# Side-chain substitutions in a nanobody against a bacterial DUF5615 protein

This site on a bacterial DUF5615 domain-containing protein poses a problem of mixed chemistry. Aromatic and aliphatic side chains lie beside amides, exposed backbone and charged groups, so a binder must cover nonpolar surface without stranding polar atoms away from water.

Target sequence: MRILIDMNLSPRWVEFFQKNDIEAIHWMKVGRPNDADKVIFQFASANDYIVFTNDLDFGAILAATQAKSPSVFQLKSQDLLPDAIGEIVVRCLNQYKNYIEEGSLITFDINKIRVRILPLK

Starting nanobody (VHH): QVQLVESGGGLVQPGGSLRLSCVASGFTLSPDSHPSMGWFRQAPGKEREGLSRIIAAANDVTSYSDSVKGRFTISRDNAKNTVYLQMNSLKPEDTAVYYCARIVPGLRYGKEYFYWGQGTQVTVSS

Structure prediction before any mutation:
């Protein structure tokens, strides 16, 4: 399981995932800060990364392109730091691992988790 | 048609260095497509072992196996469409045929396809 962390999320997520035996890299270590979402998507799809983001535009891109990959883990939380939500996020990643491996949009809300199988309608 | 041609192998003494080259054709190492390339080796009677991987990007993403970390360095030259493996502090245990590969994801996560080069022999012996 390899996680690509969007520019909008804290680089602290890299260390947090690594402590939980999950490979992760932040987009700041890969590309440019102003890269279009399509560039991030291409990288993730080409190299089996899960996109970890709080940006709703990734869901729209998946729907518009009818893409089967990459899987997207989308945060819809008020607090986006690993100290606040990290443990629950890791449990969610492990619980839905099979969906992630088949291609899914996972929407994380502290009150509920939604899983949509790719491609989206 | 994807083709990979390795060169730079040979005989070297323990503690020595070699630089392997892998010239690619049929695709570009341009960071825009984020190609993934790797170096592997296979000693007689053993399975092929992954050594290092590079993903082309604005900032290349590299990784190494524990057996070569700190001794080997993967790099690329986009203009020459070439991937390199700099091998330092060579040991007799590094004797093998070395292969360059293009790594392409399959239809499912964790399933990868490989386009292999022909290989180049590296022999570490006094």
């Amino acid at each position: 399981m390899r996680i690509l962390i969007d520019m909008n999320l804290s680089p602290r997520w890299v260390e947090f995932f690594q402590k939980n035996d999950i490979e992760a890299i932040h987009w700041m270590k890969v590309g440019r800060p102003n890269d279009a979402d399509k560039v991030i998507f291409q990288f993730a799809s080409a190299n089996d990364y899960i996109v970890f983001t709080n940006d709703l535009d990734f869901g729209a891109i998946l729907a518009a392109t009818q893409a089967k990959s990459p899987s997207v883990f989308q945060l819809k939380s008020q607090d986006l730091l690993p100290d606040a939500i990290g443990e629950i996020v890791v449990r969610c990643l492990n619980q839905y691992k099979n969906y992630i491996e088949e291609g899914s949009l996972i929407t994380f809300d502290i009150n509920k988790i939604r899983v949509r199988i790719l491609p989206l309608k | 048609q994807v083709q990979l041609v390795e060169s730079g192998g040979g005989l070297v003494q323990p503690g020595g260095s070699l630089r392997l080259s892998c010239v690619a054709s049929g695709f570009t190492l341009s960071p825009d497509s984020h190609p993934s390339m790797g170096w592997f080796r296979q000693a007689p009677g053993k399975e092929r072992e992954g050594l290092s991987r590079i993903i082309a990007a604005a900032n290349d993403v590299t990784s190494y196996s524990d057996s070569v970390k700190g001794r080997f360095t993967i790099s690329r030259d986009n203009a020459k469409n070439t991937v390199y493996l700099q091998m330092n502090s060579l040991k007799p245990e590094d004797t093998a045929v070395y292969y360059c590969a293009r790594i392409v994801p399959g239809l499912r996560y964790g399933k990868e396809y490989f386009y292999w080069g022909q290989g180049t022999q590296v022999t570490v012996s006094s």

Numbering is sequential along each chain rather than following an antibody scheme. Target residues are identified as such; all others belong to the nanobody. Every structure and every effect on binding described here comes from computation, not experiment.

In the starting model, H34 of CDR1 and I55 and V61 of CDR2 surround target F43, while A58 and N59 form backbone hydrogen bonds with target V30. In CDR3, P105 meets target A46, Y109 reaches target E101, and E112 forms a salt bridge with target R2. Each variant is compared with the parent sequence, the best design so far, and only improvements are carried forward.

## I55V/Y109F

I55V/Y109F is predicted to weaken binding greatly. In the parent sequence, I55 rests against target F43 and N47, and Y109 hydrogen-bonds to the backbone of target M1 and R2. The variant removes only a methyl group and a hydroxyl, yet it cannot be placed reliably on the target. Either loss could be responsible.

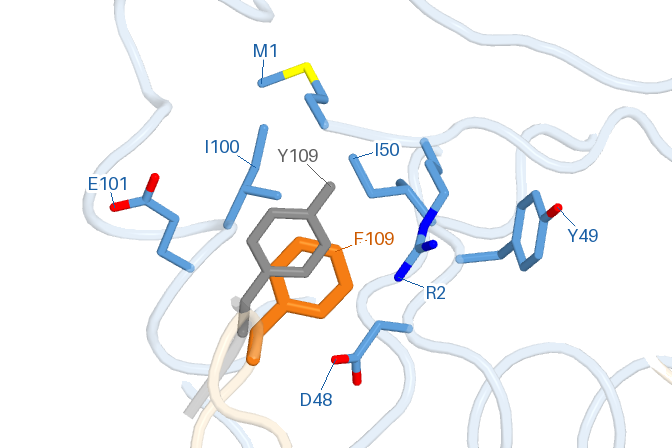
Y109F near target M1, R2, D48 and E101, with the old side chain gray, the new one orange and target residues blue. Here and below, any dashes link polar atoms that lie close in one sampled model; the text goes by what most predictions agree on, which may be fewer bonds.

## H34M

H34M alone is predicted to destabilize the complex severely. The CDR1 histidine lies against target F43 and bonds through backbone to target N47, whereas methionine yields no dependable binding geometry. A flexible chain may be a poor replacement for a flat ring beside the target phenylalanine.

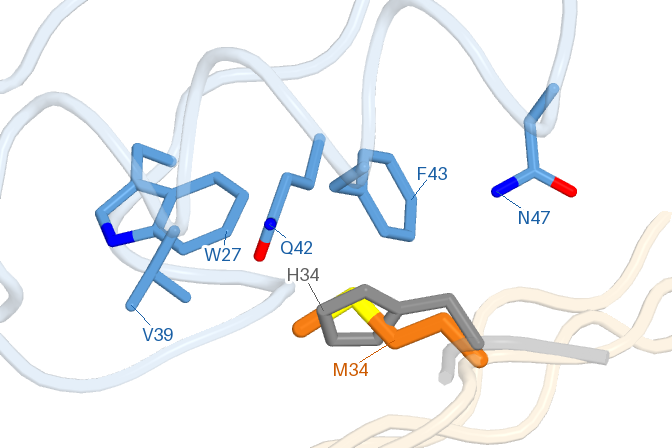
H34M with target W27, V39, Q42, F43 and N47.

## Y109R/F114Y

Predicted binding is essentially unchanged by Y109R/F114Y, so neither CDR3 substitution is retained. Arginine gives up the hydrogen bonds to target M1 and R2, gains a salt bridge with target D48 and keeps the backbone bond to target E101. These changes may offset each other. Position 114 makes no lasting contact with either side chain.

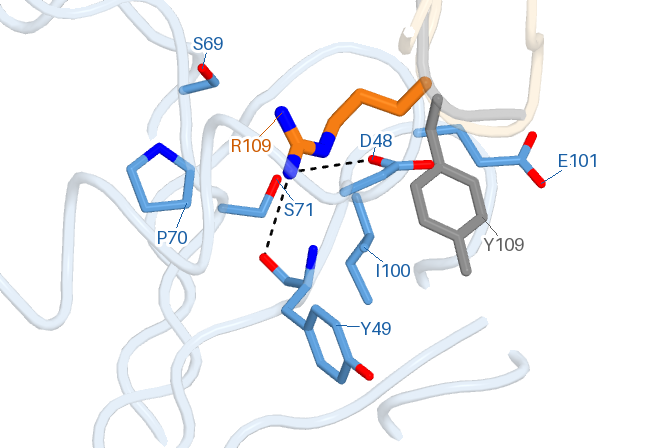
Y109R among target residues including D48, Y49, S71 and E101.

## R108K/Y109D

The CDR3 pair R108K/Y109D is predicted to weaken binding sharply. R108 originally grazes target E101 and E102, while Y109 contacts target D48 and E101. Aspartate would add negative charge to this acidic patch, making repulsion plausible, although the variant's placement is too uncertain to confirm it.

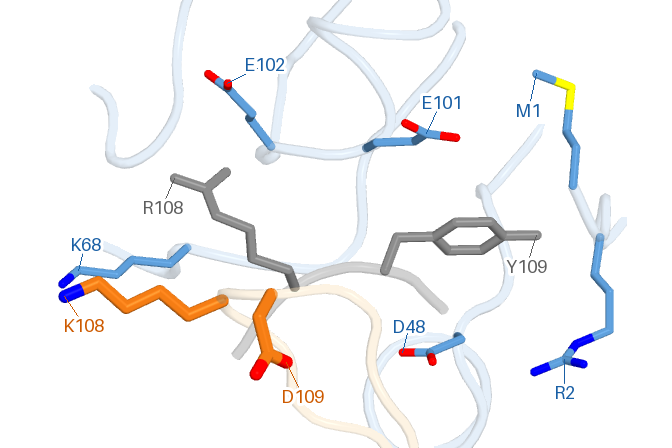
R108K/Y109D laid onto the parent pose, with target M1, R2, D48, K68, E101 and E102.

## P105V

P105V is predicted to strengthen binding and enters the parent sequence. Proline touches only target A46, whereas valine also reaches target N47 and D48. Further along CDR3, Y109 gains contacts with target Y49 and I50 and a hydrogen bond to the backbone of target S71. Releasing the proline ring's constraint may let the loop settle more closely.

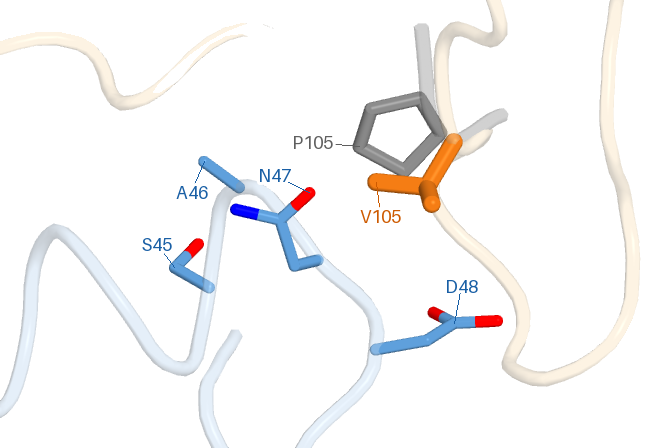
P105V beside target S45, A46, N47 and D48.

## A58V/Y109R

Together, A58V/Y109R are predicted to stabilize the complex, and both are carried forward. In CDR2, valine keeps alanine's contacts with target G31 and R32, although the backbone bond to target V30 is absent from this model. R109 trades tyrosine's network around target D48, Y49, S71 and E101 for contact with target E102. Valine's larger nonpolar surface may help, but the contacts do not explain the gain.

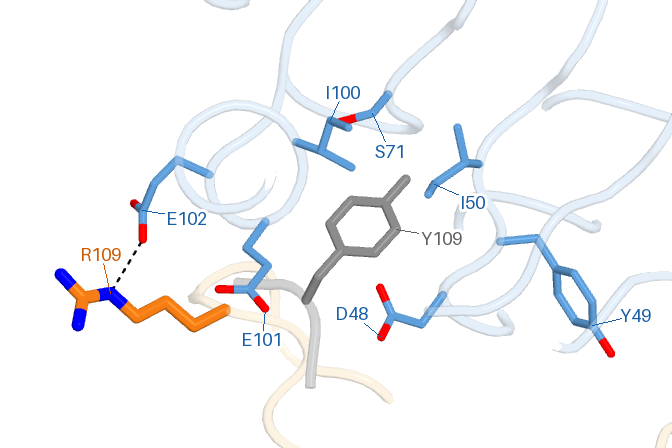
Y109R with target D48, Y49, I50, S71, I100, E101 and E102.

## N59L/E112D

A large predicted weakening of binding follows N59L/E112D. In the parent sequence, N59 lies along target K29 and V30, and E112 pairs with target R2. Leucine removes a polar amide, and aspartate shortens the acid's reach. No trustworthy arrangement emerges, and the two effects cannot be separated.

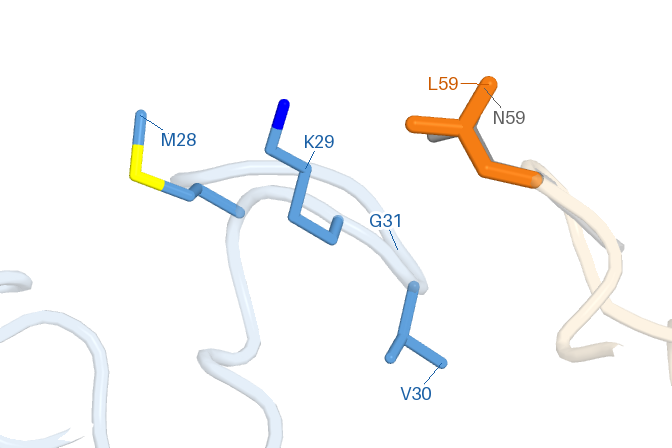
N59L beside target M28, K29, V30 and G31.

## I55M/N59E

The CDR2 variant I55M/N59E is predicted to destabilize the complex greatly. It replaces the branched side chain against target F43 and N47 with a longer, flexible one, and introduces a charge beside target K29 and V30. Its position is unresolved, so the nearby lysine apparently offers too little attraction to compensate.

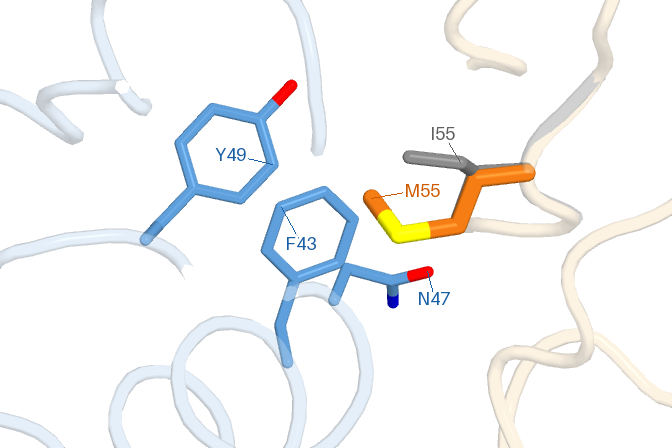
I55M laid onto the parent pose, with target F43, N47 and Y49.

## S36T/V105G

With S36T/V105G, binding is predicted to weaken drastically. S36 in CDR1 only skims target N47, while V105 covers target A46, N47 and D48. The variant has no well-defined docking geometry. Glycine removes the contacting side chain and may loosen CDR3, though threonine's extra methyl group could also contribute.

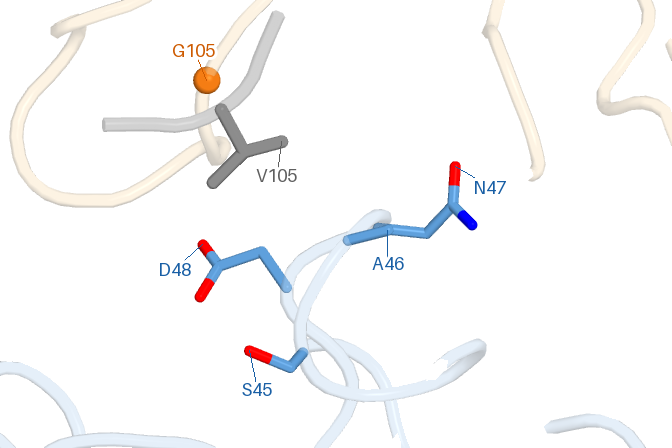
V105G with target S45, A46, N47 and D48.

## D32E/E112D

D32E/E112D is predicted to weaken binding. Position 32 in CDR1 remains at the fringe of target Q42, but D112 loses the salt bridge to target R2, probably because it is shorter. Other CDR3 contacts shift: R108 engages target E101 and E102, and V105 leaves target A46. Conserving charge does not ensure that geometry is conserved.

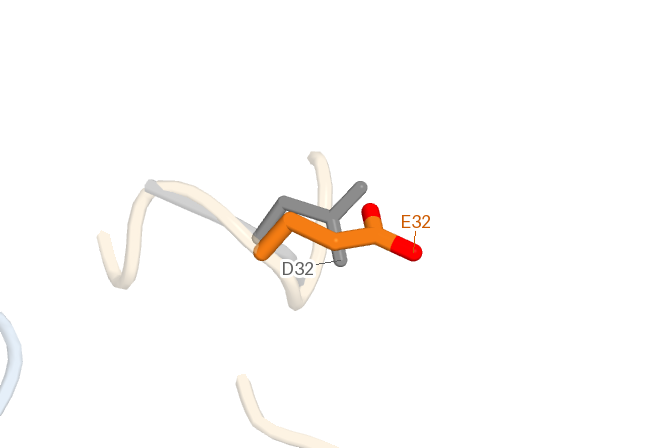
D32E, with no target residue near enough to be drawn.

## V58L/G110S

The prediction for V58L/G110S is a destabilized complex. Leucine meets target G31 and R32 as valine does, and serine turns a marginal CDR3 contact into a hydrogen bond with target D48. However, S33 and H34 lose their hydrogen bonds to target Q42, suggesting that the local gain comes at a cost in CDR1.

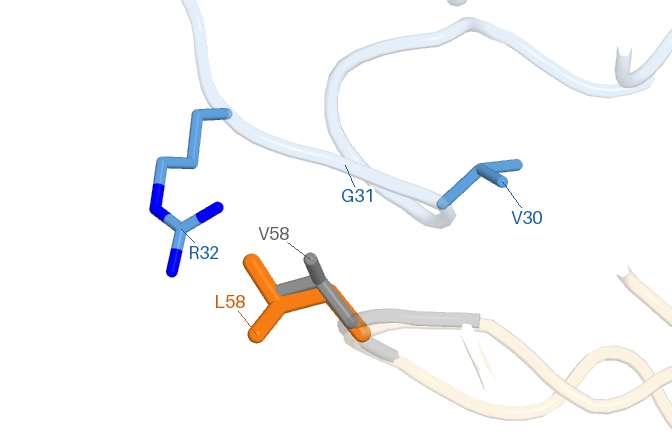
V58L beside target V30, G31 and R32.

## V105Y/L107V

V105Y/L107V leaves predicted stability about the same and is not adopted. Tyrosine keeps valine's contacts with target N47 and D48 but exchanges target A46 for target R2, which loses its salt bridge to E112. Position 107 has no steady contact before or after. There appears to be room for a ring at 105, without net benefit in this pairing.

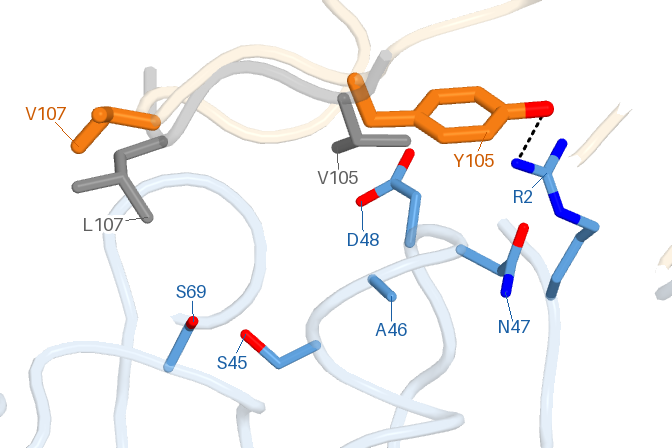
V105Y/L107V with target R2, S45, A46, N47, D48 and S69.

## D32Q/R109N

D32Q/R109N is predicted to weaken binding substantially. D32 is peripheral to target Q42, and R109 touches target E102; the variant neutralizes both and gives no reliable contacts to compare. Losing positive charge near the acidic patch may matter, but neutral tyrosine is accommodated at 109 in earlier designs, so charge alone is an incomplete explanation.

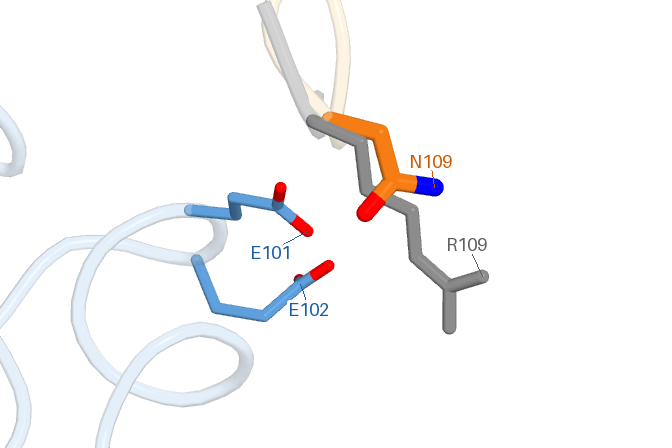
R109N laid onto the parent pose, with target E101 and E102.

## S36L/V58W

Strong destabilization is predicted for S36L/V58W. Both substitutions add bulk, one where serine brushes target N47 and the other where valine sits against target G31 and R32. Crowding at either position is possible, but the bound arrangement is too uncertain to locate a clash.

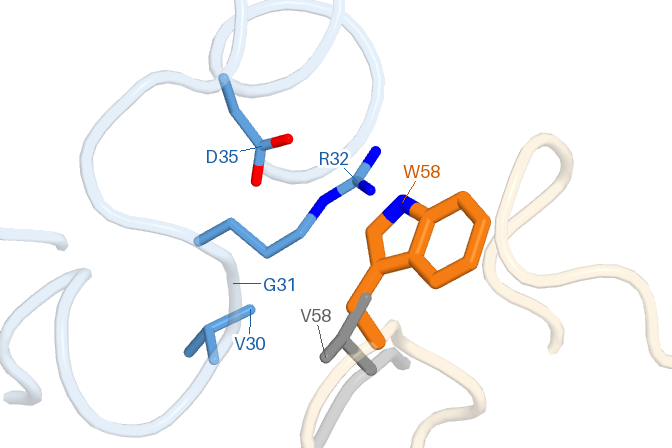
V58W near target V30, G31, R32 and D35.

## A57W/N59T

A57W/N59T is predicted to weaken binding by a wide margin. A57 makes only glancing contact with target V30 and F43, while N59 pairs its backbone with target V30. The variant finds no convincing placement. Tryptophan may not fit the available space, or branched threonine may disturb the CDR2 backbone.

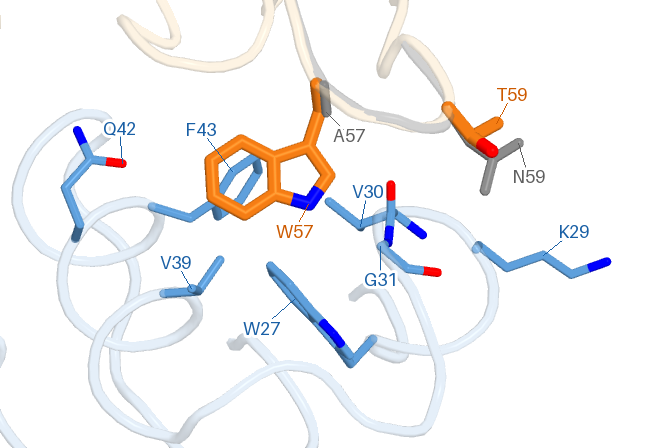
A57W/N59T laid onto the parent pose, with target residues including K29, V30, G31 and F43.

## H34F/N59Y

H34F/N59Y is predicted to strengthen binding, and this variant becomes the parent sequence. F34 keeps histidine's contacts with target Q42 and F43 and the backbone bond to target N47, and also reaches target V39. Hydrogen bonds from positions 33 and 34 to target Q42 disappear. Y59 preserves asparagine's interactions with target K29 and V30. Better nonpolar coverage may outweigh the polar losses, although neither substitution is tested alone.

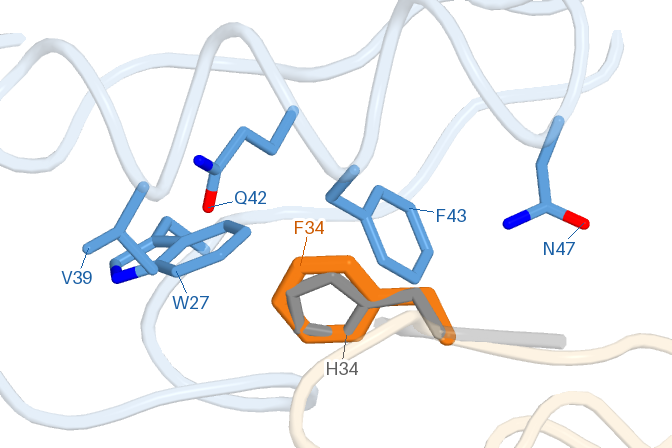
H34F with target W27, V39, Q42, F43 and N47.

## S33K/I55S

S33K/I55S is predicted to destabilize the complex severely. Position 33 stays marginal to target A46. S55 still touches target F43 and now hydrogen-bonds to target N47, while A57 gains contact with target V30 and F43 and E112 loses its salt bridge. The new interactions probably fail to replace isoleucine's hydrophobic bulk, though lysine may share responsibility.

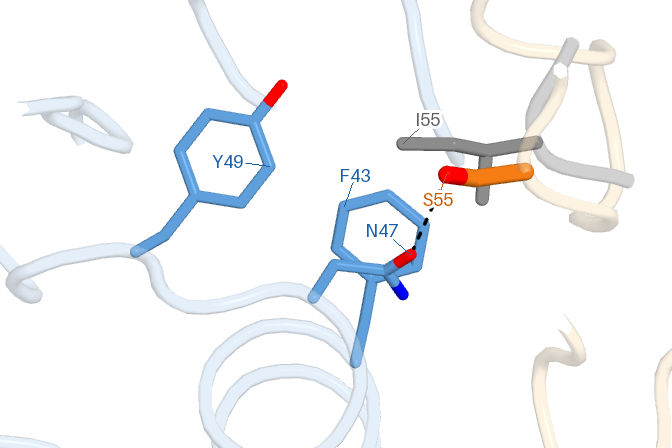
I55S beside target F43, N47 and Y49.

## V105L/G110Y

Binding is predicted to weaken with V105L/G110Y. Leucine retains valine's contacts with target A46, N47 and D48. Where glycine scarcely reaches target D48, tyrosine lies against it and hydrogen-bonds to the backbone of target I100 and E101. These added contacts leave the decline unexplained.

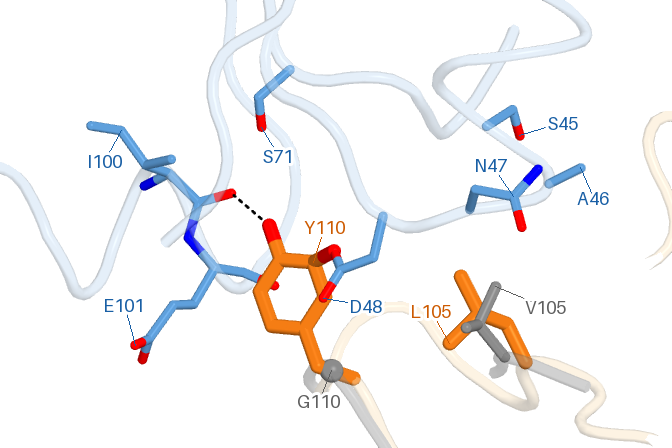
V105L/G110Y with target S45, A46, N47, D48, S71, I100 and E101.

## The resulting design: H34F/A58V/N59Y/P105V/Y109R

The best design overall is predicted to bind far more strongly than the starting nanobody, and its interface is modelled with confidence.

Final sequence: QVQLVESGGGLVQPGGSLRLSCVASGFTLSPDSFPSMGWFRQAPGKEREGLSRIIAAVYDVTSYSDSVKGRFTISRDNAKNTVYLQMNSLKPEDTAVYYCARIVVGLRRGKEYFYWGQGTQVTVSS

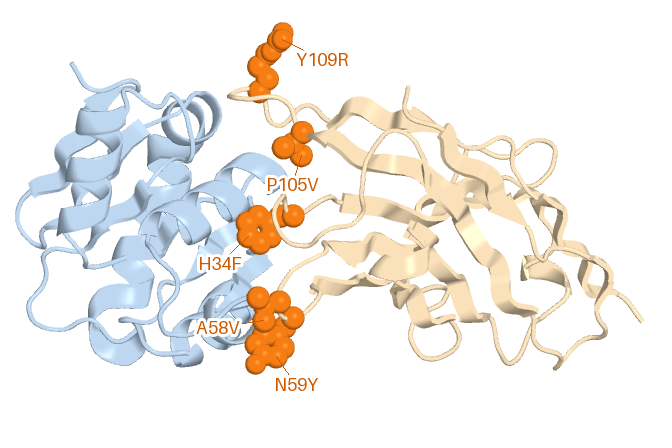
The whole final complex, with the target pale blue, the nanobody pale orange and side chains that differ from the start as orange spheres.

The predictions favor a hydrophobic cluster around target F43, with a ring at 34, isoleucine at 55 and the unvaried V61 alongside. Positions 58 and 59 pair their backbones with target V30 in the final model, and valine and tyrosine occupy them in the best combination. Valine at 105, covering target A46 through D48, is the only gain isolated by a single substitution. Glutamate at 112 reaches target R2, although one variant loses that bridge at no net cost. Position 109 accepts tyrosine or arginine but makes no steady contact in the final model.

The predictions disfavor methionine at 34 and, on the less certain evidence of paired substitutions, replacing I55, adding bulk at 36, 57 or 110, exceeding valine's size at 58, or placing glycine at 105, aspartate or asparagine at 109, or aspartate at 112. Overall, they favor well-fitted nonpolar side chains and preserved backbone pairing over additional hydrogen bonds.